User: The target is acyl carrier protein from Paenibacillus.

Target sequence: MNEIELKLRNFISELTENKEAVFALGLEDSLSDIGLNSIKFIELVVAIESESGIEFDDEDLDIKNFENLNKLISYIEGKI

Starting binder: QLREEIARMMIDYIIREAGDIESEADSVLEEARRELNSGDPDTEVVRAKIDRLNELREELIEYMAELRDILRELRQ

A model of the two together, with the target as the first chain:
Amino acid sequence: MNEIELKLRNFISELTENKEAVFALGLEDSLSDIGLNSIKFIELVVAIESESGIEFDDEDLDIKNFENLNKLISYIEGKI
Amino acid sequence: QLREEIARMMIDYIIREAGDIESEADSVLEEARRELNSGDPDTEVVRAKIDRLNELREELIEYMAELRDILRELRQ
Repeated sequence: MNEIELKLRNFISELTENKEAVFALGLEDSLSDIGLNSIKFIELVVAIESESGIEFDDEDLDIKNFENLNKLISYIEGKI
Repeated sequence: QLREEIARMMIDYIIREAGDIESEADSVLEEARRELNSGDPDTEVVRAKIDRLNELREELIEYMAELRDILRELRQ
């Protein structure tokens, strides 16, 4: 598990209060199924930006673009 | 104190507006699915529904950007 993936799972675990499910989640599995909604997604974005220094473009603040962990990881790697 | 209270009021407003947008998007999506599953779908009706969904997405994104900005400020 790479460093970005580990940090994402930690943030999502805190936001959803469901660490076991989040760490068992496959990279292509649905984030909404474990309790990530649009509001929690924005909280996650702020946490990512604070930790990494990247900034999400406004047009990318759509949770439907980030249905799984792979989508998030790819986006973050592209901004580094 | 006053800033934090104002920010919470803005967040509550955004959550309500976002909820309304999502509810309309669900309804529009259901209407599009119903048309596509009919015996003779009208492509212009489906196109109009897709256009409306794109408009709703753009409105939601604007609210999400405002929410992100508020949450950034609250972290400081």

Model: All structures and binding outcomes here are computed predictions, not measurements.

User: The first round changes the binder's A to H at position 65, L to V at position 67 and R to N at position 68. A65 touches target D58, and L67 target I39 and I42. R68 meets target I42 and L61, salt-bridges to E49 and D58, and hydrogen-bonds to the F56 backbone. How does affinity compare with the start?

Model: It is predicted to fall far short, so the start remains the incumbent, our best design so far. No reliable pose emerges. Losing the salt bridges may matter, but the mutations cannot be judged separately.

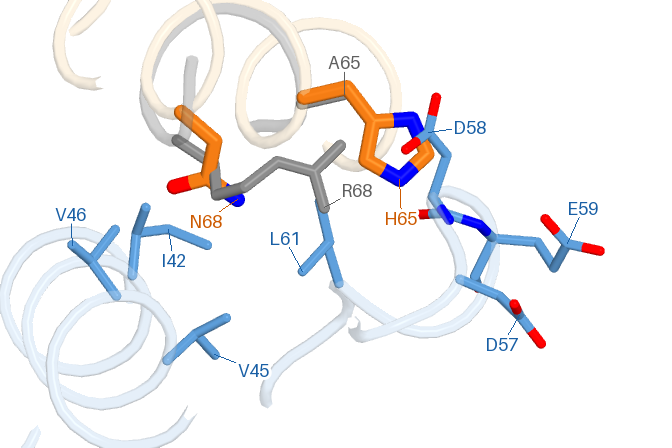
R to N at position 68 and A to H at position 65, overlaid on the earlier pose near target I42, D58 and L61, with old side chains gray, new ones orange and target residues blue. These views use one predicted model apiece and draw its polar contacts as dashes; the discussion ignores those that don't recur across predictions.

User: Is A to V at position 18 bad news for binding? A18, in the binder's first helix, has no steady target contact.

Model: No, the prediction is good news, and this becomes the incumbent. V18 rests against target I39, while binder R68 trades target I42 for V46. The larger side chain probably covers hydrophobic surface that alanine cannot reach.

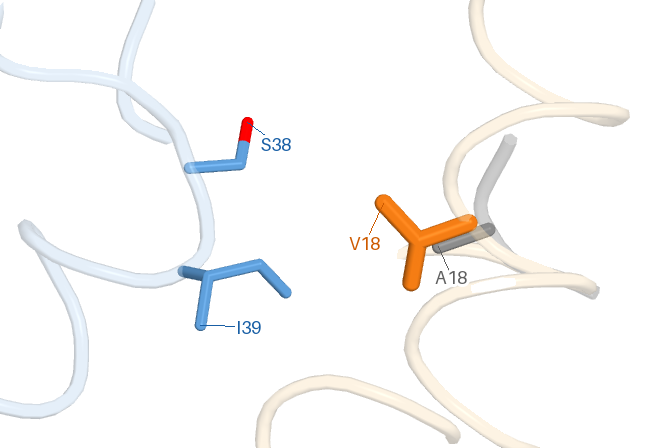
A to V at position 18, beside target S38 and I39.

User: In the second helix, how do L to K at position 60, I to A at position 61 and L to Q at position 67 alter recognition? L60 grazes target D62, I61 now touches target E59, and L67 meets target I39 and I42.

Model: Predicted recognition worsens sharply, and the incumbent stays. The binder cannot be placed with confidence. Removing large hydrophobic side chains plausibly weakens the helix's packing against the target.

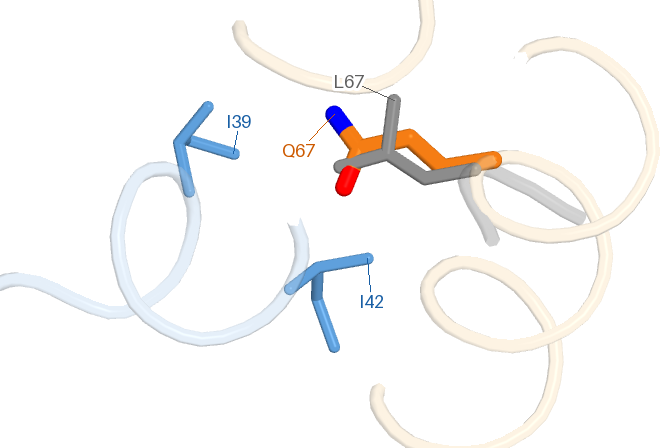
L to Q at position 67, overlaid on the earlier pose near target I39 and I42.

User: Would V to P at position 18, L to N at position 71 and R to D at position 75 be worth keeping? V18 touches target I39, L71 target I42, E43 and V46, and R75 target V46.

Model: No, modelled binding declines steeply, with no dependable pose. Proline could disturb the helix, asparagine sacrifices hydrophobic packing, and aspartate may repel this acidic target. Any of these could contribute.

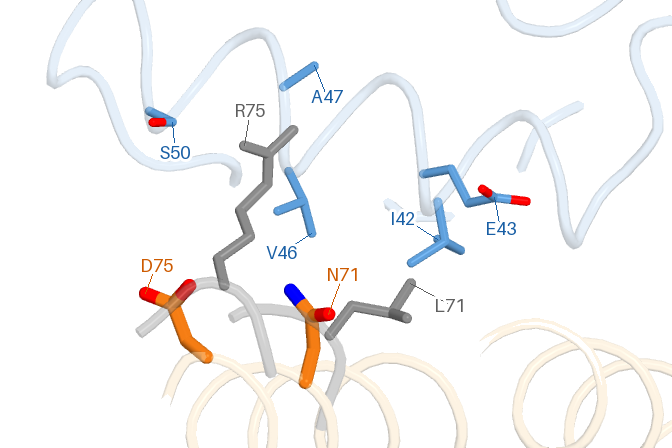
L to N at position 71 and R to D at position 75, overlaid on the earlier pose near target I42, E43 and V46.

User: Next come E to Q at position 22, R to E at position 57 and R to M at position 68. E22 hydrogen-bonds to target S38, R57 engages target D62 and the E59 backbone, and R68 pairs with target E49 and D58. How does this variant compare?

Model: Its computed affinity falls far below the incumbent's, and its placement is uncertain. The loss of positive charges facing the target's acids is a likely cause, though no mutation is isolated.

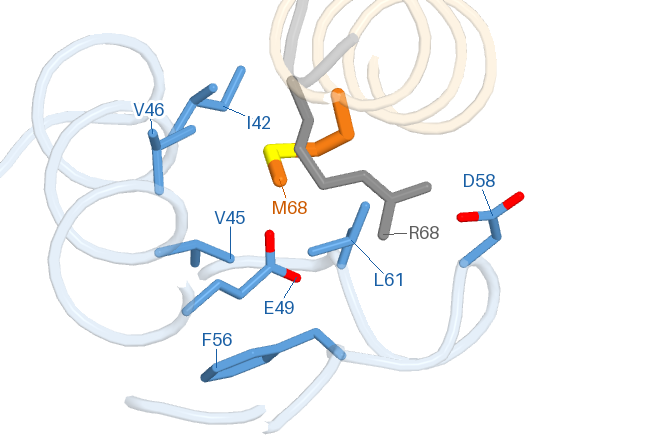
R to M at position 68, near target E49, F56, D58 and L61.

User: Is E to D at position 22 bad news, given E22's hydrogen bond to target S38?

Model: Yes, it is predicted to be very bad news, and is dropped. D22 makes no lasting contact, and binder R68 loses target V46. The charge is unchanged, so aspartate is probably too short to reach the serine.

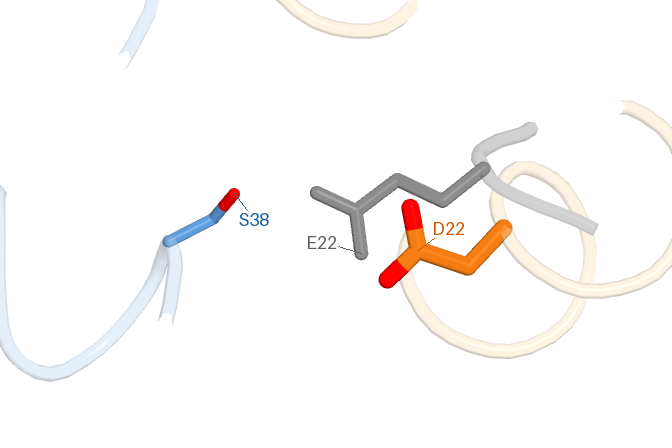
E to D at position 22, near target S38.

User: How does R to K at position 68 alter recognition? R68 touches target V46 and L61 and bonds with E49, D58 and the F56 backbone.

Model: Modelled recognition is essentially unchanged, so arginine stays. K68 keeps target E49, F56 and L61 and adds I42, but loses D58 and V46. Binder R72 swaps its salt bridge with target E49 for contact with V46. Another long, positive side chain apparently suffices.

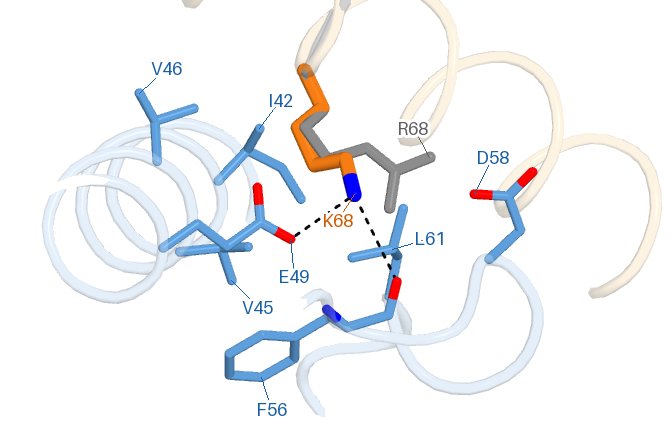
R to K at position 68, among target I42, E49, F56 and L61.

User: Would L to S at position 29 be worth keeping? L29, in the first helix, has no stable target contact.

Model: Not especially; predicted binding barely changes, and it is not kept. S29 has no stable contact either, which probably explains the result.

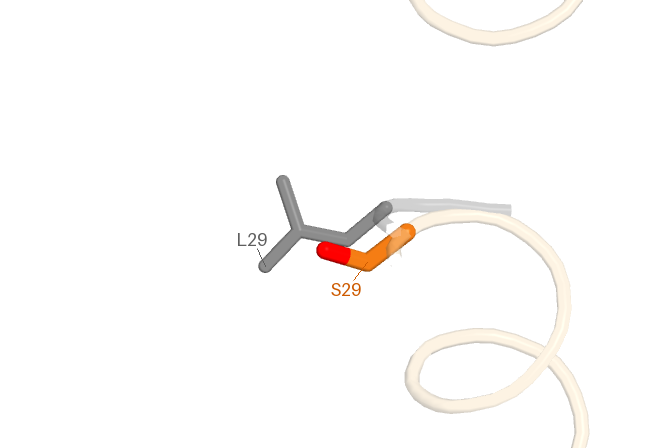
L to S at position 29, with no target residue close enough to draw.

User: This round has A to V at position 65, L to Y at position 67 and R to Y at position 72. A65 touches target D58, L67 meets target I39 and I42, and R72 salt-bridges to target E49. How does affinity compare?

Model: The variant is predicted to outperform the incumbent, and replaces it. V65 still touches target D58. Y67 retains target I39 and I42 and adds packing and a hydrogen bond with E43. Y72 lies against target V46 and hydrogen-bonds to E49. Tyrosine's ring and hydroxyl seem suited to a hydrophobic patch edged with acids, but the credit belongs to the set.

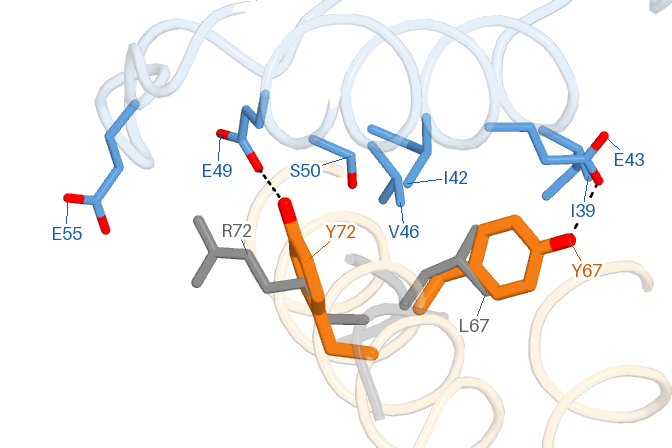
L to Y at position 67 and R to Y at position 72, with target I39, I42, E43, V46 and E49.

User: Is M to L at position 64 bad news? M64, in the second helix, sits against target S38, I42 and L61.

Model: It is neither good nor bad in the prediction, so methionine stays. L64 loses target S38 but holds I42 and L61, suggesting that the hydrophobic contacts matter more.

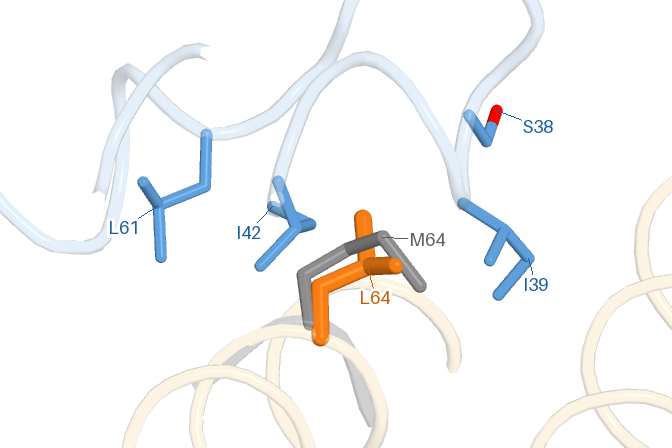
M to L at position 64, near target S38, I42 and L61.

User: How does M to V at position 64, starting from those same contacts, alter recognition?

Model: Computed recognition worsens, and the incumbent stands. Like leucine, V64 touches target I42 and L61. However, binder R57 and I61 rearrange their contacts, L71 loses target I42, and R75 loses target V46. The shorter, beta-branched valine may seat the helix differently.

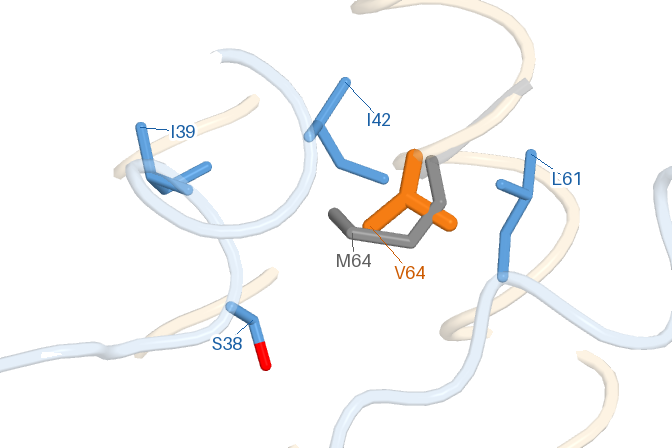
M to V at position 64, near target S38, I42 and L61.

User: Would I to K at position 15, Y to F at position 72 and R to I at position 75 be worth adopting? I15 touches target I39. Y72 and R75 both contact target V46, and hydrogen-bond to E49 and S50 respectively.

Model: No, binding is expected to decline. K15 still touches target I39, F72 meets target V46 and E49 without the hydrogen bond, and I75 only brushes target V46 and S50. Binder M64 loses target L61. The missing hydrogen bonds, or a charge beside isoleucine, could be responsible.

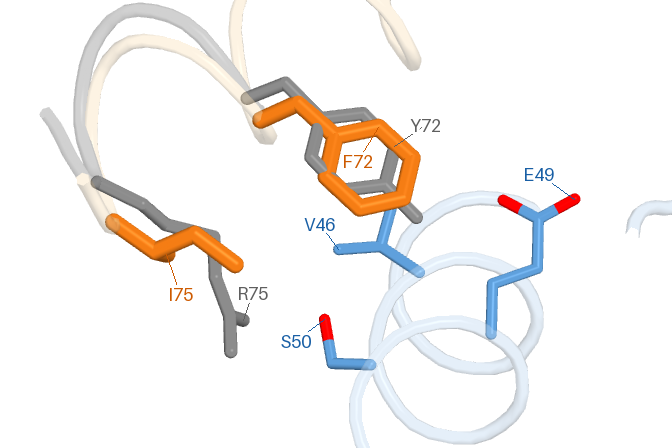
Y to F at position 72 and R to I at position 75, with target V46, E49 and S50.

User: How does E to P at position 44 compare with the incumbent? E44, in the second helix, has no consistent target contact.

Model: Predicted affinity matches closely, and the incumbent remains. P44 also makes no steady contact. Proline often disrupts helices, but may be too far from the interface to matter here.

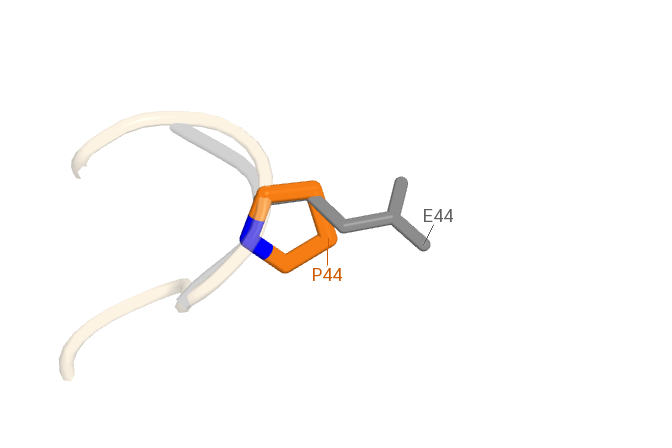
E to P at position 44, with no target residue near enough to show.

User: Is R to Y at position 68 bad news? R68 currently engages target E49, D58, L61 and the F56 backbone.

Model: Yes, modelled binding is far worse, so it is rejected. Y68 contacts target V45, V46 and L61 and hydrogen-bonds to E49, but the salt bridges and backbone bond vanish. Binder R57 and I61 also lose target E59. This acidic spot seems to prefer a flexible, positive side chain.

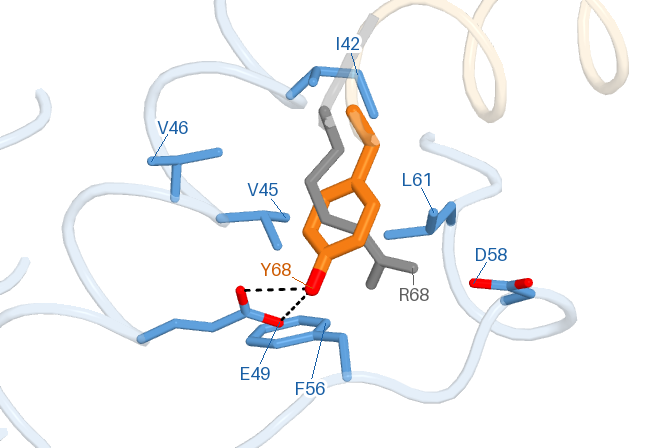
R to Y at position 68, among target V45, V46, E49, D58 and L61.

User: How do L to V at position 36, V to T at position 46 and R to M at position 75 alter recognition? The binder's L36 and V46 lack steady target contacts, while R75 touches the target's V46 and hydrogen-bonds to its S50.

Model: Predicted recognition is about the same, and none is carried forward. V36 and T46 remain off the interface, and M75 only skims target V46 and S50. The arginine's contacts therefore look dispensable.

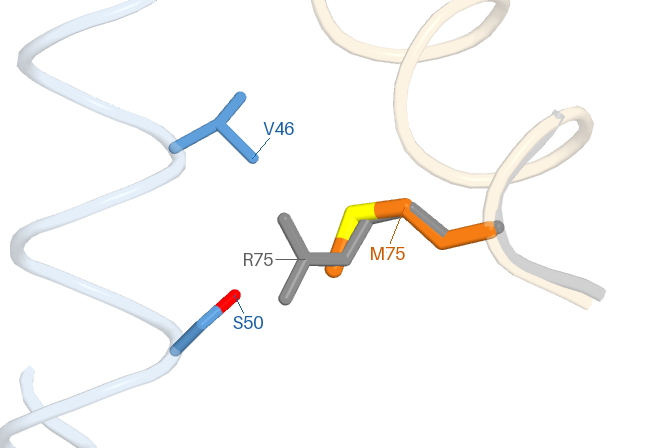
R to M at position 75, near target V46 and S50.

User: Would R to K at position 68 be worth keeping in this incumbent, where R68 holds target E49, F56, D58 and L61?

Model: Not especially; computed binding hardly moves, and arginine remains. K68 touches target I42 and V45 and, of the old interactions, retains only the E49 salt bridge. Since tyrosine lacks it, that charge pair may be what counts.

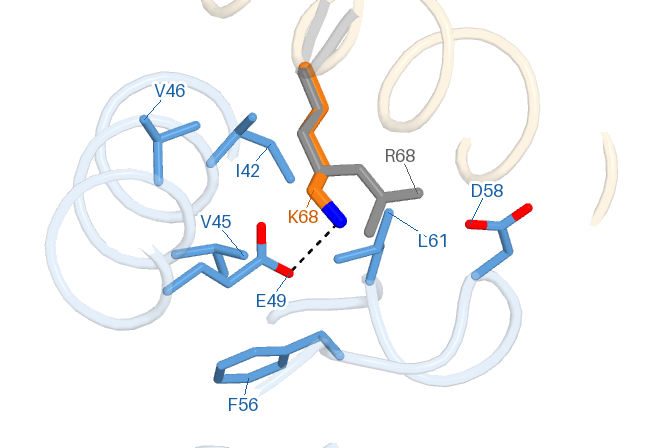
R to K at position 68, with target I42, V45, E49 and D58.

User: How does L to M at position 71 compare in affinity? L71 lies against target I42, E43 and V46.

Model: It is predicted to fall short of the incumbent, which stays. M71 keeps target E43 and V46 but loses I42, and binder R75 loses target V46. Leucine's branched shape probably fits better.

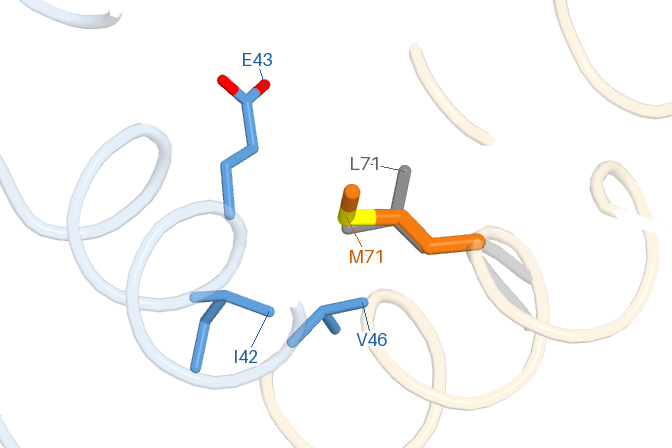
L to M at position 71, beside target I42, E43 and V46.

User: Is L to K at position 71, on that same patch, bad news?

Model: Yes, predicted binding is much worse, and leucine stays. The pose shifts, leaving K71 just grazing target E49 and E55. Binder Y72 and R75 lose target V46, and R57 loses the target E59 backbone. The patch likely resists burying a charge.

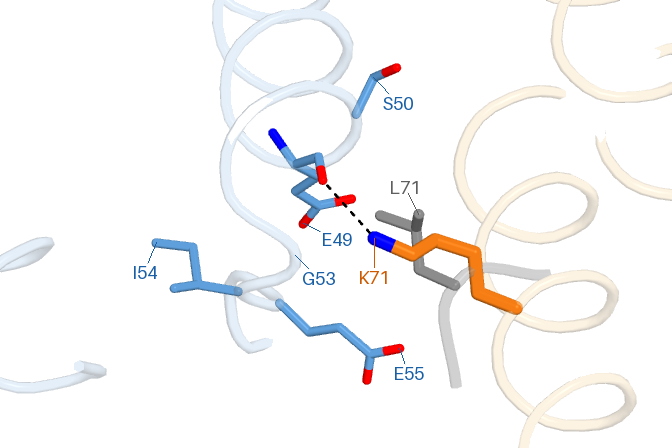
L to K at position 71, with the old binder overlaid on the new pose near target E49 and E55.

User: Which design is best overall?

Model: It combines A to V at position 18, A to V at position 65, L to Y at position 67 and R to Y at position 72. It is predicted to bind far better than the start, with a confidently modelled interface.

Final binder: QLREEIARMMIDYIIREVGDIESEADSVLEEARRELNSGDPDTEVVRAKIDRLNELREELIEYMVEYRDILYELRQ

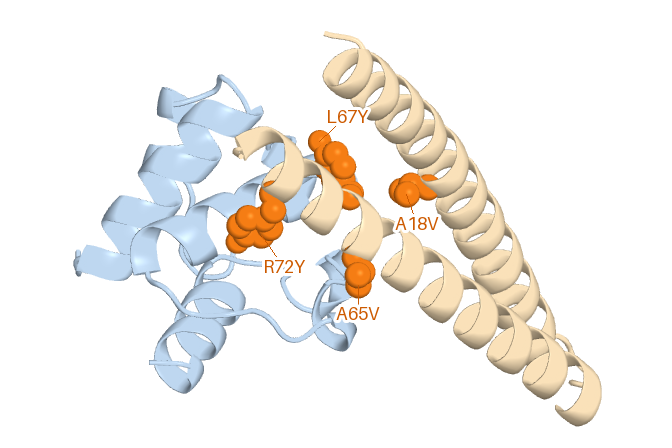
The whole final complex, with the target pale blue, the binder pale orange and side chains that differ from the start as orange spheres.

User: What does this target want from a binder?

Model: The predictions favor hydrophobic cover for target I39, I42, V46 and L61, with polar partners for the surrounding acids. On the binder, single mutations support valine at 18, glutamate at 22 to reach target S38, methionine or leucine at 64, arginine or lysine at 68 facing target E49, and leucine at 71. Binder V65, Y67 and Y72 are favored as a group. Its I15, R57 and I61 also make contacts but are never tested alone, while position 75 tolerates methionine.

The predictions argue against shortening 22, placing valine at 64, trading the positive charge at 68 for tyrosine, and putting methionine or, especially, lysine at 71.